Student: A binder at this site has to cover oily side chains while satisfying the backbone hydrogen bonds of a strand. How can a 70-residue minibinder do both? The target is a peptidase S9 prolyl oligopeptidase catalytic domain-containing protein from leotiomyceta.

Target sequence: MVKYAVDKYGGDSEKVFVTGSSSGAMMTQVMAGAYPDVFKAASAYSGVPDGCFFVQGATATQDPPGWNNACANGQTTKTAQQWGDATRGYFPGYNGTRPRMLIWHGTADNTLRYPNYQESLKQWSNVLGLTTSKTASNTPQSGYTQTIYGDGDSNTAKLVGYSGQGVGHTVPVHESADIAFFGI

Starting binder: MKIDKEFIEKIKELSGKYKGPDQNIKIYIETPDYIIIVYINLKNGRITKIKFKDKKTGEIKILTEEEIYQ

Tutor: All the structures and binding outcomes here are computed predictions, not measurements. In the starting design, the binder's first strand pairs with target K15, F17 and T19, while its first helix rests against target M27, M31 and Y35.

Student: Does a binder mutant with I to N at position 27, Y to A at 34 and L to H at 63 improve binding?

Tutor: No, a large regression is predicted. On the first strand, I27 lightly contacts target V16, F17, V18 and M31. Asparagine hydrogen bonds to the target's F17 backbone, but probably pays for bringing a polar amide into oily surroundings. A34 still meets target Y9, and position 63 has no stable contact either way.

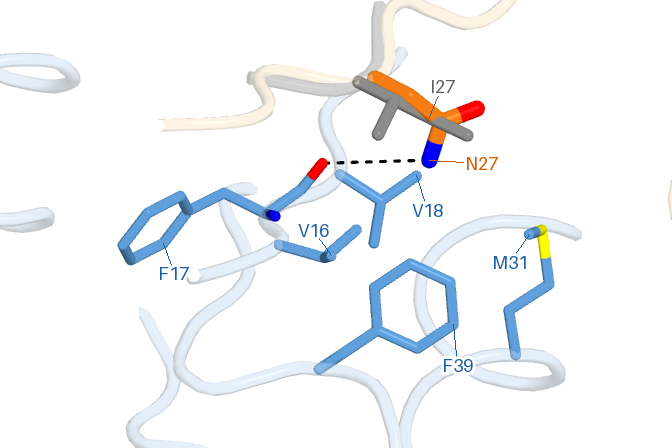
I to N at position 27 near target V16, F17, V18 and M31, with the old side chain gray, the new orange and target residues blue. Only one of the repeated predictions is pictured each time, with dashes for its possible hydrogen bonds; the text follows the consensus of the predictions, so the two can differ.

Student: How does P to H at position 21, with I to E at 27 and E to N at 30, stack up against the current lead?

Tutor: Far behind it, as modelled. E27 places a carboxylate against target V18, a likely costly burial. N30 loses a backbone hydrogen bond to target S13, and loop residue 21 trades target S23 and W67 for M27 as the binder shifts.

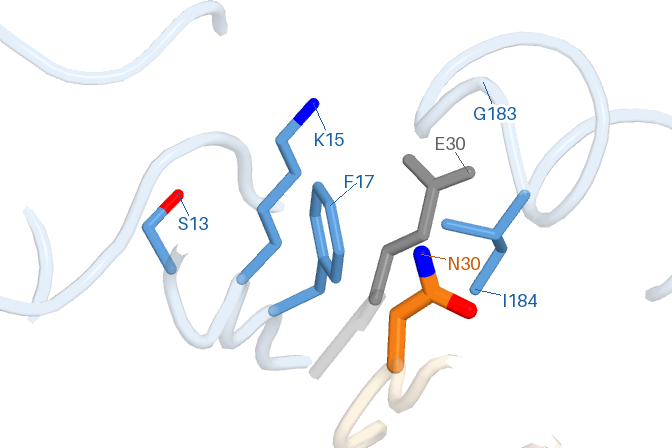
E to N at position 30, with target S13, K15 and I184.

Student: Does I to Q at position 29, with E to Y at 30 and I to T at 36, reduce binding?

Tutor: Yes, predicted binding falls. Q29 settles against target S13, but Y30 lacks the backbone bond to that serine, and T36, on the second strand, only grazes target Y9. Replacing two isoleucines with polar groups may weaken the hydrophobic face.

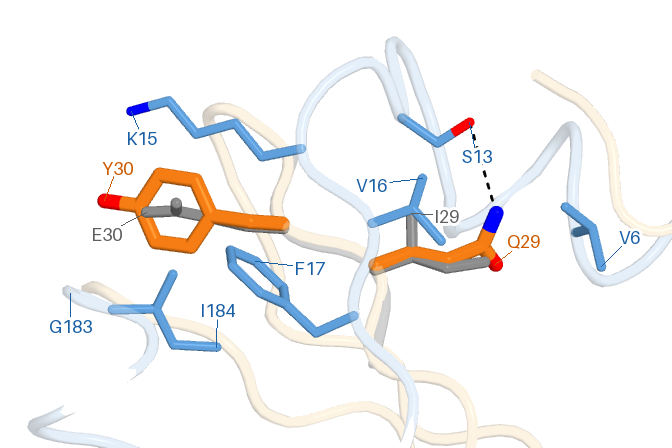
E to Y at position 30 and I to Q at 29, with target S13, K15, V16 and I184.

Student: How would you classify G to I at position 16, I to L at 29 and E to K at 67?

Tutor: Neutral for predicted affinity. I16, on the first helix, reaches target T59 and A60, L29 lies against target S13 and V16, and position 67 stays out of contact. Extra contact brings no evident gain.

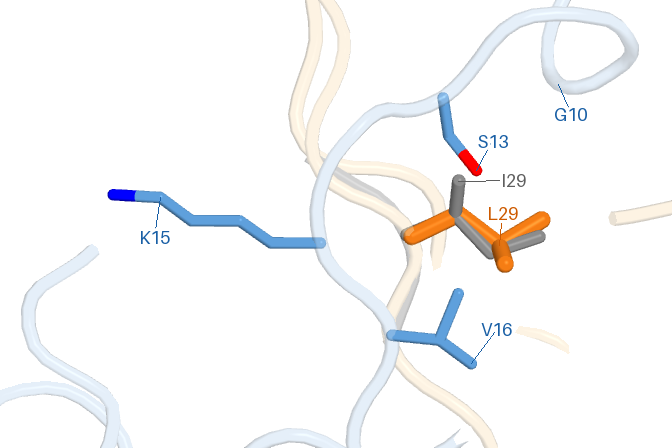
I to L at position 29, with target S13 and V16.

Student: Is K to S at position 10 with F to I at 52 an improvement?

Tutor: No, computed binding is neither better nor worse. S10 hydrogen bonds to target Y35, while the smaller I52, on the third strand, keeps target Y9 but loses A5. The gain and loss may cancel.

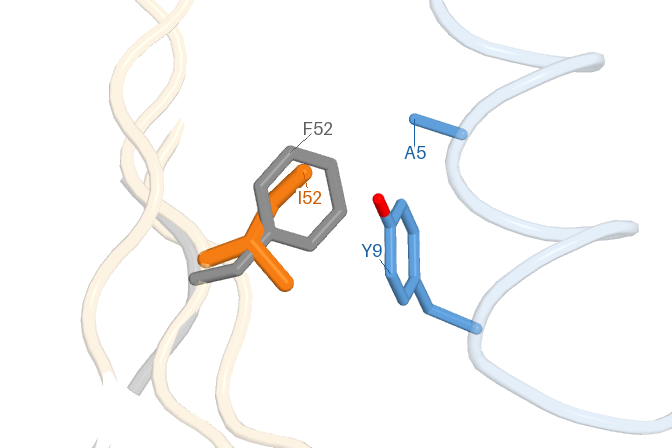
F to I at position 52, with target A5 and Y9.

Student: Where does E to Q at position 30 with L to Y at 42 stand?

Tutor: Behind the current lead in predicted binding. Q30 keeps its backbone pairing with target K15, but loses its packing there and its bond to target S13. Glutamate's charge may suit the neighbouring lysine. However, the bulkier Y42, still against target M27, could also be responsible.

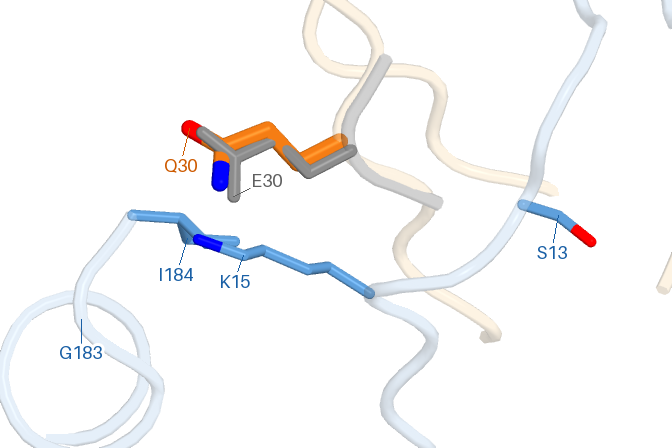
E to Q at position 30, with target S13, K15 and I184.

Student: Do L to K at position 14 and Y to K at 28 weaken binding?

Tutor: Yes, they are predicted to. K28 forms a salt bridge with target E175, replacing tyrosine's hydrogen bond, but no longer covers target T19. K14 leaves target M27 and Y35 for A34 and the Y90 backbone. The new polar contacts apparently cannot repay the lost packing.

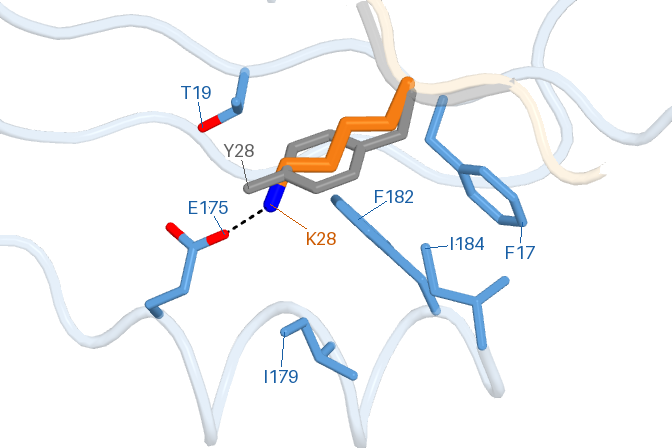
Y to K at position 28, with target F17, T19, E175 and F182.

Student: Which class fits D to E at position 22, I to L at 27 and I to V at 35?

Tutor: Neutral, by prediction. L27 fits against target V18 and F39, suggesting that this position accepts another hydrophobic shape. E22 takes over backbone bonding to target S23 from binder P21, while the shorter V35 scarcely reaches target I184.

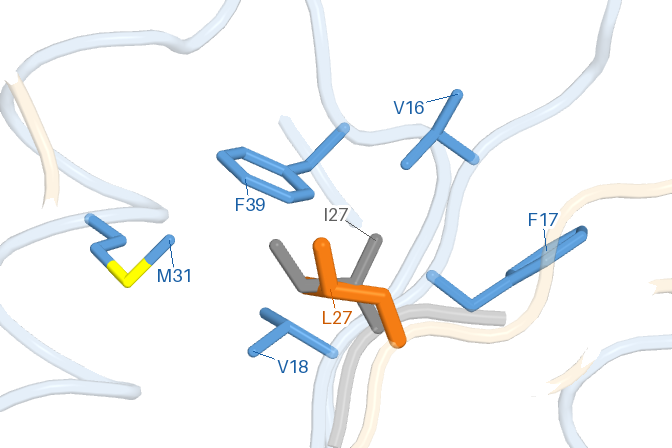
I to L at position 27, with target V18 and F39.

Student: Does I to H at position 37 with F to L at 52 help?

Tutor: No, expected binding is about unchanged. Position 37 only brushes target E175 either way. L52 keeps target Y9 and loses A5, as isoleucine does, so the aromatic ring seems dispensable.

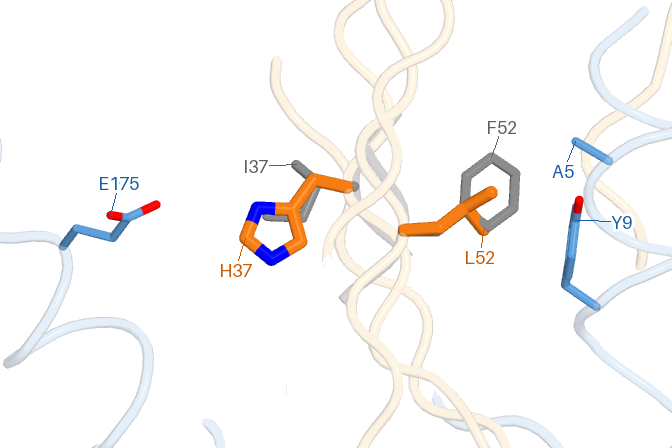
F to L at position 52 and I to H at 37, with target A5, Y9 and E175.

Student: How does F to Y at position 7, with G to W at 20 and I to L at 25, compare?

Tutor: Roughly level in the predictions. Y7 meets target Y90, W20 spreads over target S22, S23, W67 and H169, and L25 exchanges target M31 for M27. The binder moves and its M1 leaves target V38, perhaps offsetting those gains.

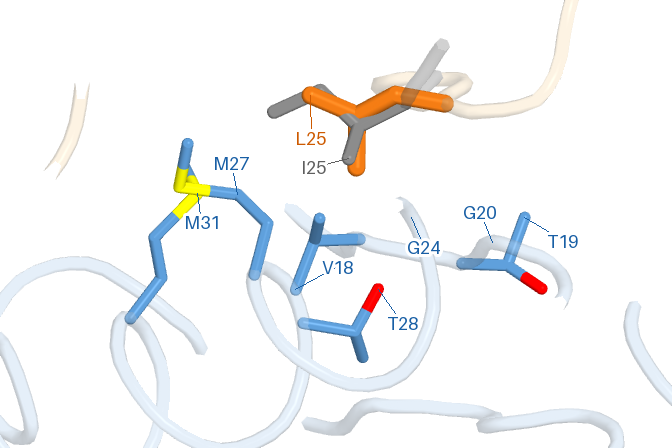
I to L at position 25, with target V18, G24, M27 and M31.

Student: Do K to M at position 2 and Q to M at 23 reduce binding?

Tutor: No, they increase predicted binding, and this mutant replaces the starting design as the current lead. Loop residue Q23 lies along target S21, S22 and S23, whereas methionine meets S23 and M27, plausibly extending the oily contact. M2 gains target K3. The binder also repositions, bringing its F7 onto target M31 and Y35, so neither substitution earns sole credit.

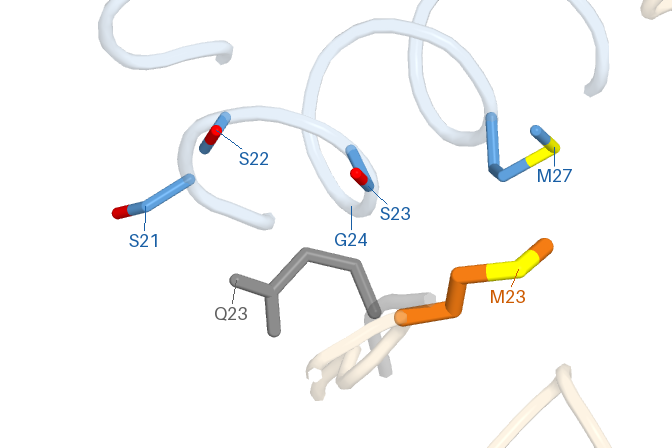
Q to M at position 23, with target S21, S22, S23 and M27.

Student: On that background, how do you classify I to M at position 11, K to P at 19 and V to L at 38?

Tutor: Affinity-enhancing, as computed, so all three carry forward. K19 has no stable contact in the previous lead, while proline nestles against target F53, P65, G66 and W67. Its rigid, nonpolar ring probably suits that aromatic patch. In the shifted complex, M11 narrows its contacts to target M31 and L38 leaves target V2; the individual contributions are unresolved.

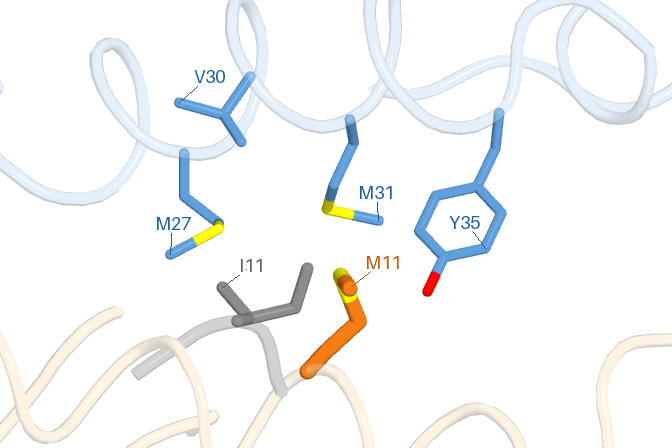
I to M at position 11, with target M27, V30, M31 and Y35.

Student: Is K to L at position 26, with I to M at 50 and L to Y at 63, an improvement?

Tutor: No, a predicted regression. L26 preserves the backbone pairing with target T19, and position 50 loses only a glancing contact. Y63, on the fourth strand, gives up target V2, and binder P19 loses target F53 and W67, which may matter more.

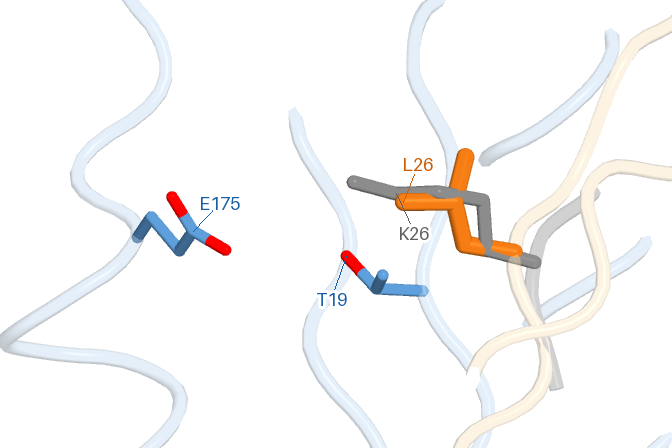
K to L at position 26, with target T19 and E175.

Student: How does K to F at position 10 with L to M at 63 stack up?

Tutor: Far behind the current lead, as modelled. F10 gains packing against target Y35, but M63 loses target V2, and binder M23 leaves target M27 as the binder shifts. With new backbone bonds also forming to target S23, the contacts do not fully explain so large a drop.

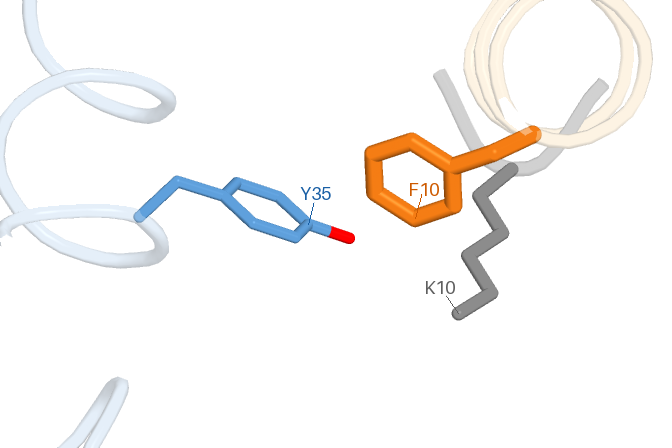
K to F at position 10, with target Y35.

Student: Does M to Q at positions 1 and 2, with I to K at 35, lower binding?

Tutor: Yes, predicted binding falls sharply. Q1 loses both the packing against target V38 and the backbone bond to target G11, and Q2 makes no lasting contact. K35 swaps packing against target I184 for a bond to its backbone. The polar substitutions may release hydrophobic anchors.

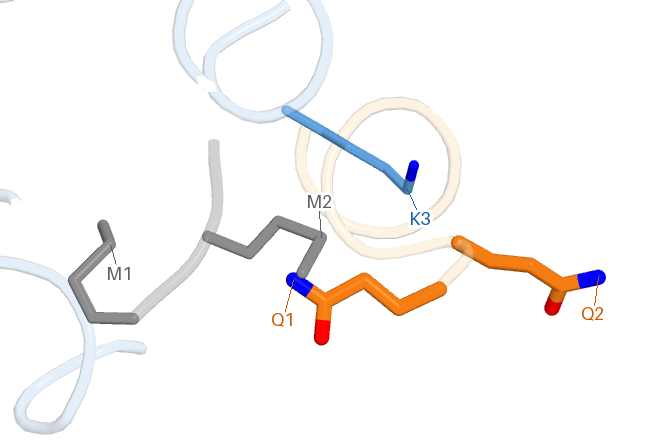
M to Q at positions 1 and 2 near target K3, with the old binder overlaid on the new pose.

Student: What class is P to E at position 19, with N to R at 24 and I to L at 50?

Tutor: Affinity-reducing, in the predictions. E19 merely skims target P65 and abandons F53, G66 and W67, consistent with a charged group suiting that patch poorly. R24 remains marginal, and L50 loses a faint contact with target V6.

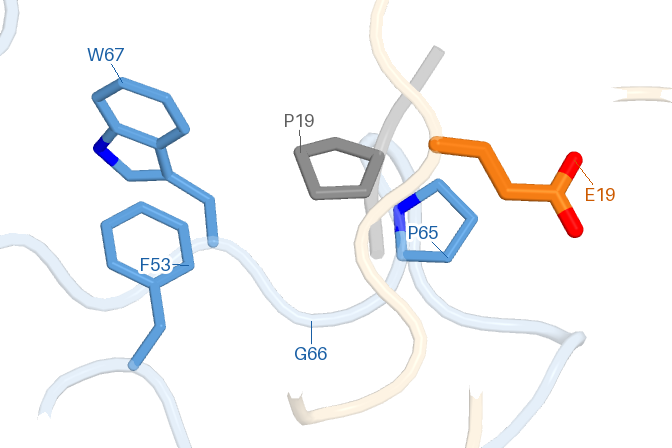
P to E at position 19, with target F53, P65, G66 and W67.

Student: Do M to L at position 1 and F to L at 7 improve binding?

Tutor: No, a large regression is expected. L1 touches target Y35, V38 and F39 but lacks the backbone bond to target G11. L7 keeps target Y35 and loses F39, and the displaced binder's M23 leaves target M27. Both substitutions stay hydrophobic, so shape appears to matter too.

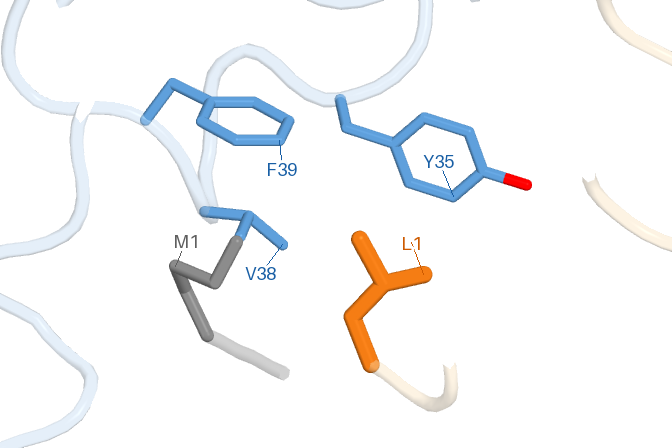
M to L at position 1 near target Y35, V38 and F39, with the old binder overlaid on the new pose.

Student: Where does P to K at position 19, with M to Q at 23 and E to K at 30, stand?

Tutor: Far behind in predicted binding. K19 retains only target P65, and Q23 loses target M27, so these reversions remove contacts gained earlier. K30 keeps its backbone pairing but puts a positive charge near target K15, possibly adding repulsion.

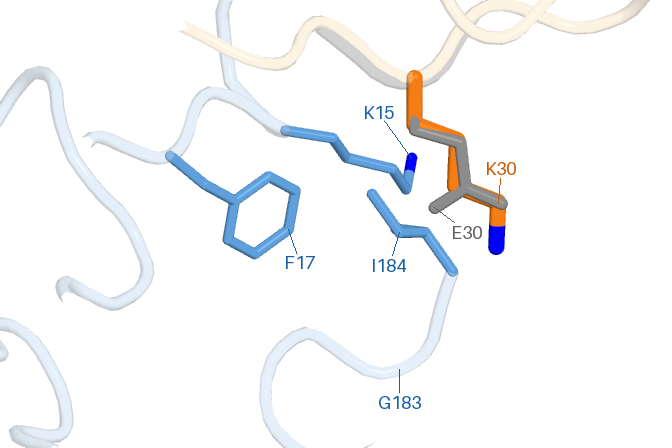
E to K at position 30, with target K15 and I184.

Student: Which design comes out best overall?

Tutor: The one carrying K to M at position 2, I to M at 11, K to P at 19, Q to M at 23 and V to L at 38. It is predicted to bind far better than the start, with a confidently modelled interface.

Its sequence: MMIDKEFIEKMKELSGKYPGPDMNIKIYIETPDYIIILYINLKNGRITKIKFKDKKTGEIKILTEEEIYQ

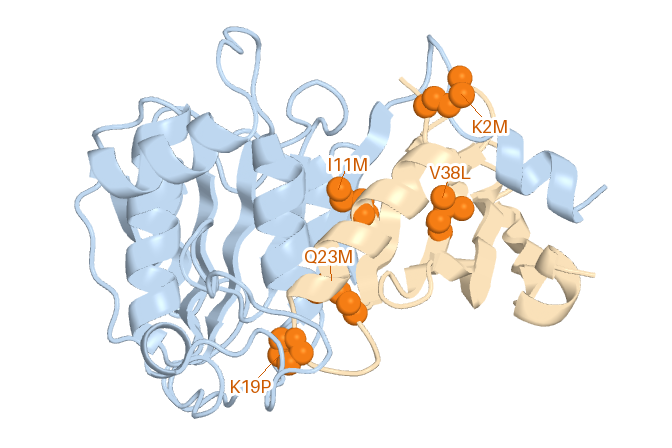
The whole final complex, target pale blue and binder pale orange, with side chains that differ from the start as orange spheres.

Student: So what does this target want from a binder?

Tutor: The predictions favor a strand whose positions 26, 28 and 30 pair with the backbone of target T19, F17 and K15. Along it, they favor aliphatic residues at 25 and 27, glutamate at 30, and a tyrosine at 28 that covers target F17 and F182 while bonding to E175.

Around that strand, they favor proline at 19 against target F53 and W67, methionine at 23 and leucine at 14 against target M27, and methionine at 1 and phenylalanine at 7 on the target's Y35, V38 and F39 patch. Isoleucines at 35 and 36 and leucine at 63 cover target I184, Y9 and V2.

They disfavor polar residues at 27, charges on the oily patches, and reshaping positions 1 and 7 together. Every mutant combines substitutions, so each single-position preference remains an inference.